# Mutating a minibinder against a phage tail assembly protein

The starting design was a 63-residue helical minibinder directed at a phage tail assembly protein from Paracoccaceae. Nothing was measured in a laboratory: every structure and outcome here was computed.

Target sequence: MAQVLLSRPILRGKTEIAALTLREPGAGEMRGLKLFDILQMDVSALIRLIPRISDPGLSEAEVAGLGPADIAKLGVAVVGFFDGAALTGPDTPTT

Starting binder: FEDILEELERAGFGEDSEVYKIIRRNIRFLESVMADASPEERERQYRALKISAKILIRIYRNQ

Here is the predicted structure of the unmutated complex.
């Protein structure tokens, strides 16, 4: 899990969202997205991915409304989940 | 962040490679939008850039 502090809180009616917790995206959350695009910090890819993994959950419109610094923070956090084999597999390789 | 670019060159990905260009662009983007990043934020940026470089090298080299 990764926590991201927003420079500009998201306003949602009576709620102000100043921090997000992102979880590691699973295969389902990566559906329709390319790892290559995430590694490039492609804003369109992040707008599609972040709603699927954030707590509190966000809409694509809310993610699209973030400033560039906050988008960058989210992209950095997401890339951090891809530190390789330590995240998903058993300790031993299958082949 | 320039040590990451040096690592790419040592891995065979010089300034003309797509891997090098992508990482340099990411570095410039992060510096532009987070110029006053905290030390903790800079550490996260550095780690993310290294992860991206490692994965991109694998993609372009043999996967």
């Amino acid at each position: 899990m990764a926590q991201v502090l927003l420079s500009r809180p998201i306003l949602r009616g009576k709620t102000e969202i100043a921090a997000l917790t992102l979880r590691e995206p699973g295969a389902g959350e990566m559906r329709g997205l390319k790892l290559f695009d995430i590694l490039q910090m492609d804003v369109s890819a992040l707008i599609r991915l972040i709603p699927r993994i954030s707590d509190p959950g966000l809409s694509e419109a809310e993610v699209a409304g973030l400033g560039p610094a906050d988008i960058a923070k989210l992209g950095v956090a997401v890339v951090g989940f891809f530190d390789g084999a330590a995240l998903t597999g058993p300790d031993t390789p299958t082949t | 962040f320039e040590d990451i670019l040096e690592e790419l060159e040592r891995a065979g990905f010089g300034e003309d490679s797509e891997v090098y260009k992508i990482i340099r662009r990411n570095i410039r983007f992060l510096e532009s939008v987070m110029a006053d990043a905290s030390p903790e934020e800079r550490e996260r940026q550095y780690r993310a850039l290294k992860i991206s470089a490692k994965i991109l090298i694998r993609i372009y080299r043999n996967q």

The binder laid its second and third helices across a largely hydrophobic surface. From helix 2, I22 rested on target F36 and Q40, while N26 hydrogen-bonded to the backbone of target L39. Binder F29, L30, V33 and M34 together covered target M41, P68, A69, A72, K73 and V76.

From helix 3, E41 formed a salt bridge with target K73. Binder A48 and I51 lay along the target helix bearing V76, V79, G80 and F82, and binder I55, L56 and Y60 gathered around target F36 and L39.

Each variant was compared with the incumbent, the best design up to that point.

## F1M/D36Q

What was modeled first was F1M/D36Q, and it appeared to enhance binding. Neither binder loop position held a steady target contact before or after, so the contacts do not explain the gain, and neither mutation can be credited alone. Both were carried forward in the new incumbent.

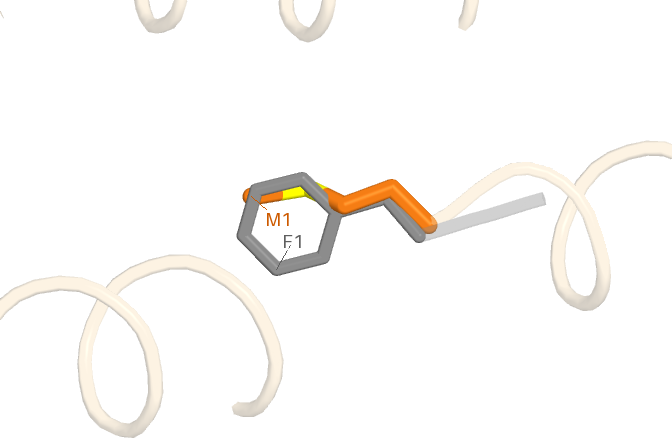
F1M, with no target residue near enough to draw; close-ups show old side chains in gray, new ones in orange and target residues in blue. These views use one predicted model apiece and draw its polar contacts as dashes; only those that persist from model to model count as bonds in the text.

## R25Y/S52L

For predicted binding, R25Y/S52L was severely detrimental. In helix 2, R25 had hydrogen-bonded to target Q40, and in helix 3, S52 had grazed target L39 and V79. The variant could not be placed reliably on the target. Leucine may have crowded a space suited to serine, or losing arginine may have mattered.

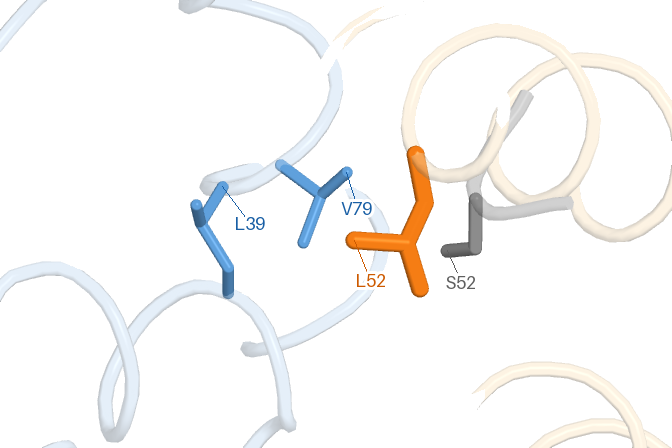
S52L with target L39 and V79.

## E41I/R58I

When introduced into helix 3, E41I/R58I greatly impaired predicted binding, leaving no trustworthy bound arrangement. In the incumbent, E41 only brushed target K73, and R58 had no lasting contact. Replacing two charged side chains with greasy ones may have disturbed the binder's own surface.

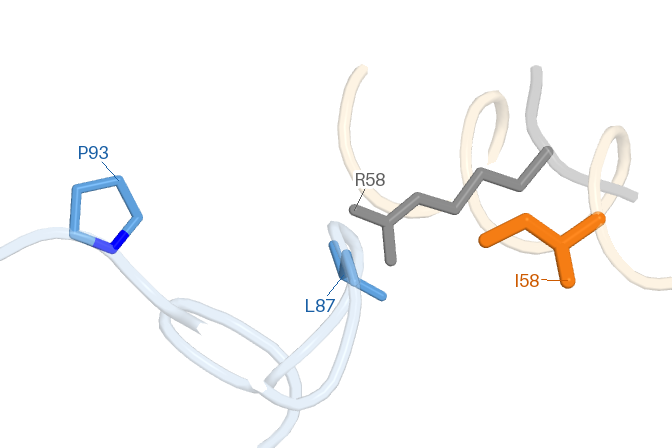
R58I with target L87 and P93.

## L30M/R47Q

Next came L30M/R47Q, which hurt predicted binding badly. Binder L30 had nestled against target M41 and V76, and binder R47 had formed a salt bridge with target D83. No dependable complex emerged. Methionine is more flexible than leucine and glutamine lacks arginine's charge, so either could have been responsible.

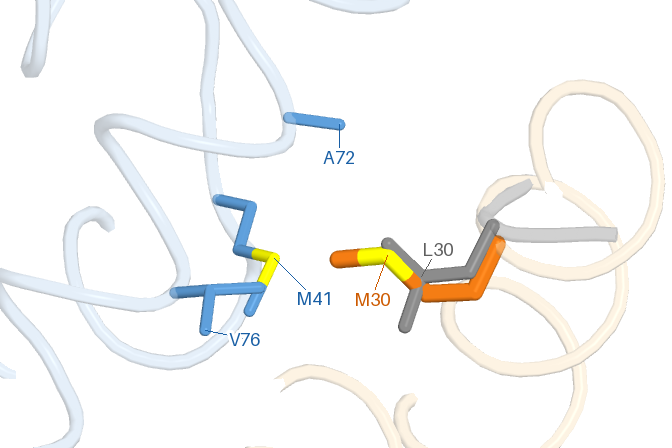
L30M with target M41, A72 and V76.

## R25P

The predicted effect of R25P was strongly detrimental. The hydrogen bond to target Q40 vanished. Farther along, binder F29 lost target M41, and binder M34 lost target A69 and K73. A new hydrogen bond from binder S52 to the target L39 backbone did not compensate. Proline cannot donate a helical backbone hydrogen bond, so it may have distorted helix 2 as well as removing the arginine contact.

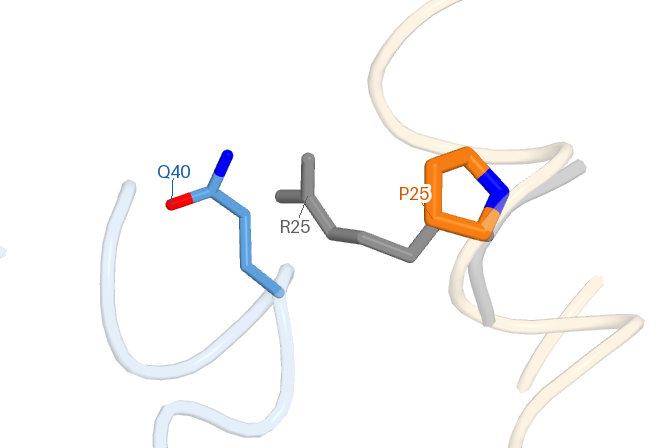
R25P with target Q40.

## Q45I/S52A

Modeling Q45I/S52A appeared to leave binding essentially unaffected. In helix 3, I45 pressed against target V76, which glutamine had only skimmed, and A52 kept serine's light touch on target L39 and V79. Binder M34 lost target A69. The serine hydroxyl seemed dispensable in this combination, but the incumbent stayed.

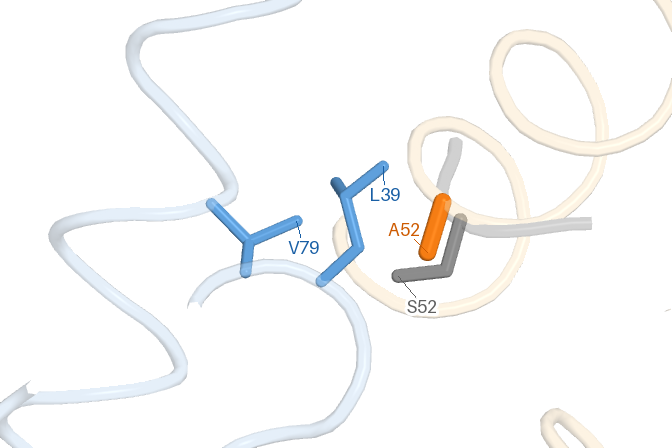
S52A with target L39 and V79.

## R58E

For predicted binding, R58E was about neutral. Arginine had no stable partner here, late in helix 3, and glutamate merely grazed target L87. Reversing a charge at the rim seemed to matter little in this design, and the mutation was not retained.

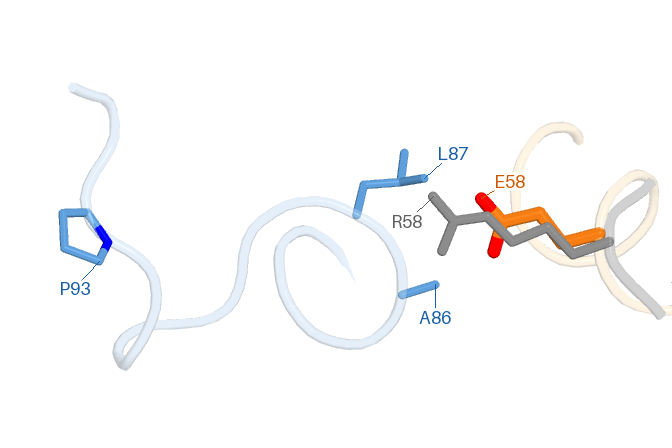
R58E with target A86, L87 and P93.

## R58I

Introduced alone, R58I had little effect on predicted binding and was not kept. Isoleucine gained only a faint contact with target A86. This tolerance suggests that the large loss with E41I/R58I came from E41I or from the combination.

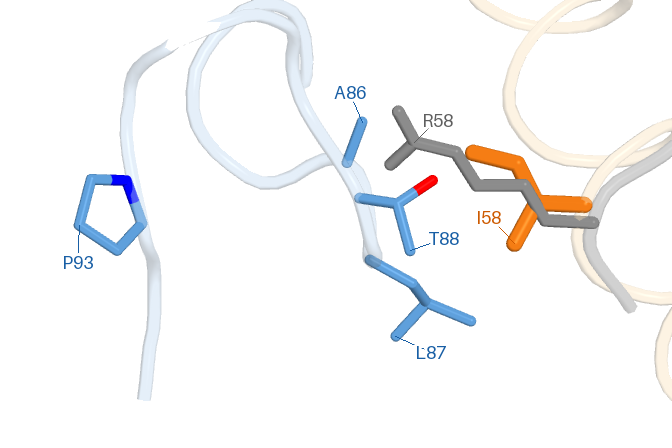
R58I with target A86, L87, T88 and P93.

## F29Y/V33I

Consider F29Y/V33I, both in helix 2. The pair hurt predicted binding. Y29 kept phenylalanine's contact with target A72 but lost target M41. I33 still met target P68 and A69, while its binder neighbor M34 lost A69. An added hydroxyl or methyl group may have upset the close fit over this nonpolar patch.

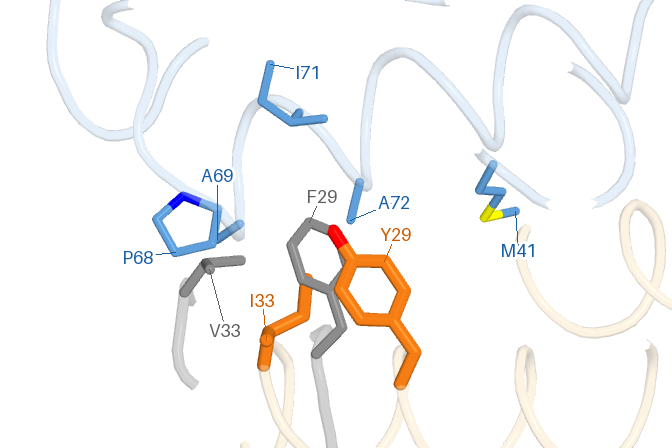
F29Y/V33I with target M41, P68, A69, I71 and A72.

## I59Y

The effect of I59Y on predicted binding was favorable. Near the end of helix 3, isoleucine had just reached target F36, whereas tyrosine held no steady contact, so its own contacts do not account for the improvement. The variant became the incumbent, carrying F1M/D36Q/I59Y.

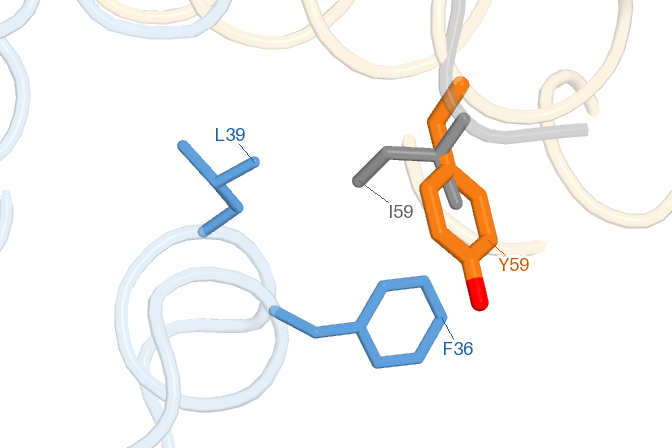
I59Y with target F36 and L39.

## L56Y

Modeled on that incumbent, L56Y appeared to impair binding. Tyrosine kept leucine's contacts with target F36 and L39 and added a hydrogen bond to target Q40. Binder Y59 also reached F36. However, binder I22 and Y60 both lost F36, and binder R25 lost its bond to Q40. The larger ring probably displaced its neighbors, costing more than its new bond supplied.

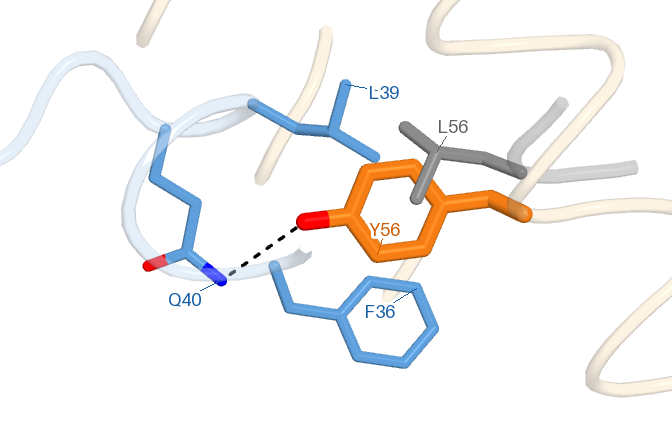
L56Y with target F36, L39 and Q40.

## I51R

For predicted binding, I51R was highly detrimental, and no credible docking remained. From the middle of helix 3, isoleucine had fitted against target V79, G80, F82 and D83. Although arginine could in principle pair with D83, a long, charged side chain probably suited this mostly nonpolar seat poorly.

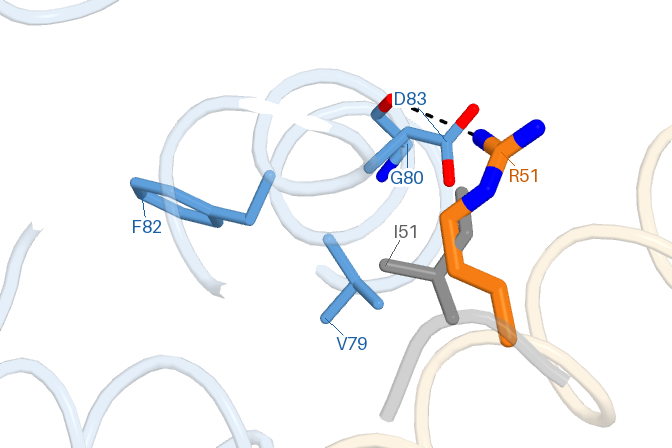
I51R with target V79, G80, F82 and D83.

## Y60W

When introduced at the end of helix 3, Y60W impaired predicted binding. Tryptophan still leaned on target F36, but binder R58 lost a contact with target L87 that it made in this incumbent. The bulkier ring gained no new partner and may have shifted the helix end.

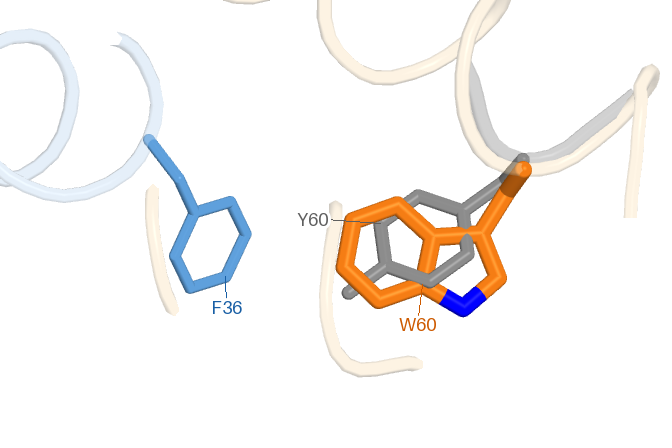
Y60W with target F36.

## N26H

Now take N26H, in helix 2. It hurt predicted binding severely, with no convincing placement on the target. Asparagine had hydrogen-bonded to the target L39 backbone. A backbone partner has little freedom to adjust, so histidine's larger ring probably could not reproduce that geometry.

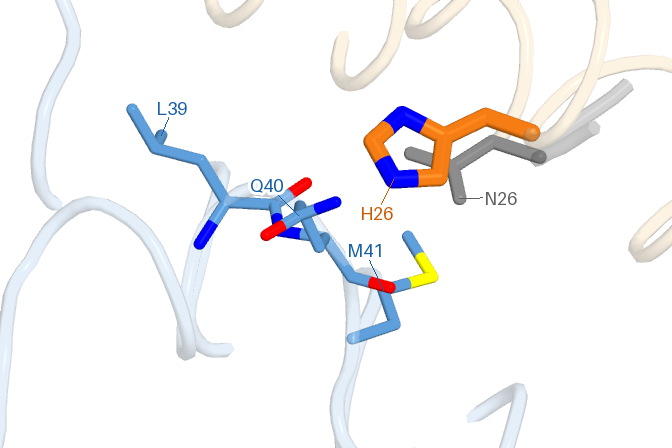
N26H with target L39, Q40 and M41.

## I55L

The predicted effect of I55L was roughly neutral. Leucine preserved the contact from helix 3 to target L39. Binder Y59 gained target F36, while binder L30 lost target M41 and binder R58 lost target L87. Either aliphatic shape seemed acceptable, and the incumbent kept isoleucine.

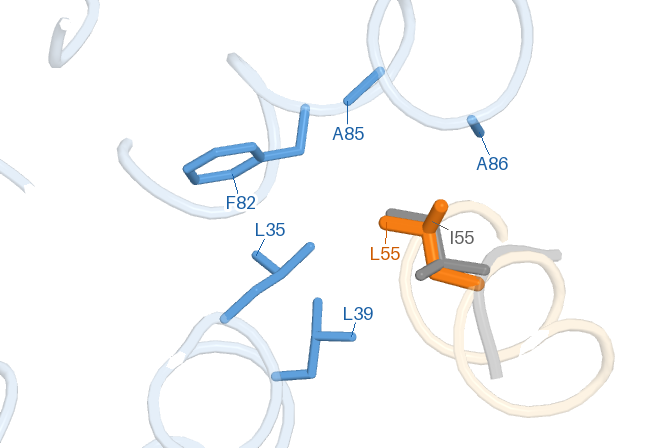
I55L with target L35, L39, F82, A85 and A86.

## R58E alongside Y59

R58E was modeled again, now beside Y59, and appeared to enhance binding. Arginine had lain against target L87, whereas glutamate made no steady contact. Instead, binder Y59 took up L87 and binder I55 gained target A85, although binder I51 lost target F82 and binder Y60 lost target F36.

Removing arginine may have freed the target loop to settle against tyrosine, which would explain why the same mutation did little when position 59 was isoleucine. It was carried forward.

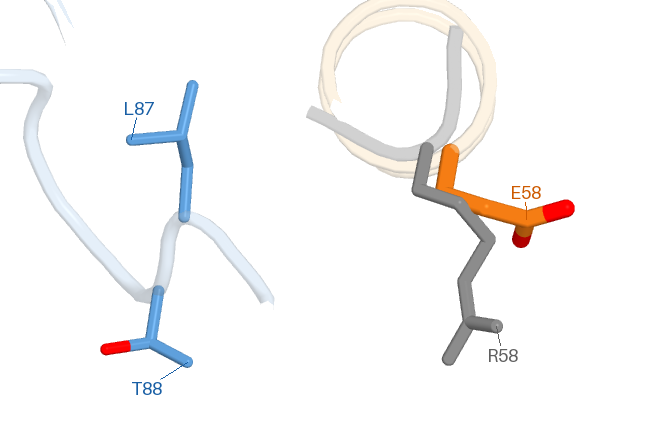
R58E with target L87 and T88.

## The final design

The best design carried F1M/D36Q/R58E/I59Y. It was predicted to bind far better than the start, with a confidently modeled interface.

Final binder: MEDILEELERAGFGEDSEVYKIIRRNIRFLESVMAQASPEERERQYRALKISAKILIEYYRNQ

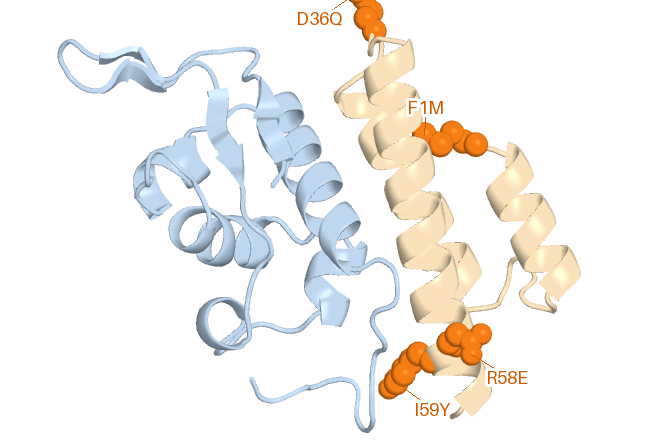
The final complex, with the target in pale blue, the binder in pale orange and the side chains that differ from the start as orange spheres.

## What this target wants

The predictions favor a close-fitting hydrophobic face. Binder F29, L30, V33 and M34 covered the patch formed by target M41, P68, A69, A72, K73 and V76. Binder A48 and I51 followed the target helix around V79, with isoleucine much preferred to arginine at 51. Binder I22 and L56 held target F36, and position 55, against target L39, accepted isoleucine or leucine.

Among polar contacts, the predictions strongly favor binder N26 for the target L39 backbone. They also support keeping binder R25 near target Q40, binder R47 opposite target D83, binder E41, and a small residue at 52, although none of those side chains' roles was cleanly isolated.

At the rim, they favor binder E58 together with Y59, which rested on target L87. M1 and Q36 were favored as a pair, for reasons the contacts did not reveal. The models argue against proline in helix 2, charge at 51, and larger rings at 26, 56 or 60, even where an extra hydrogen bond is on offer.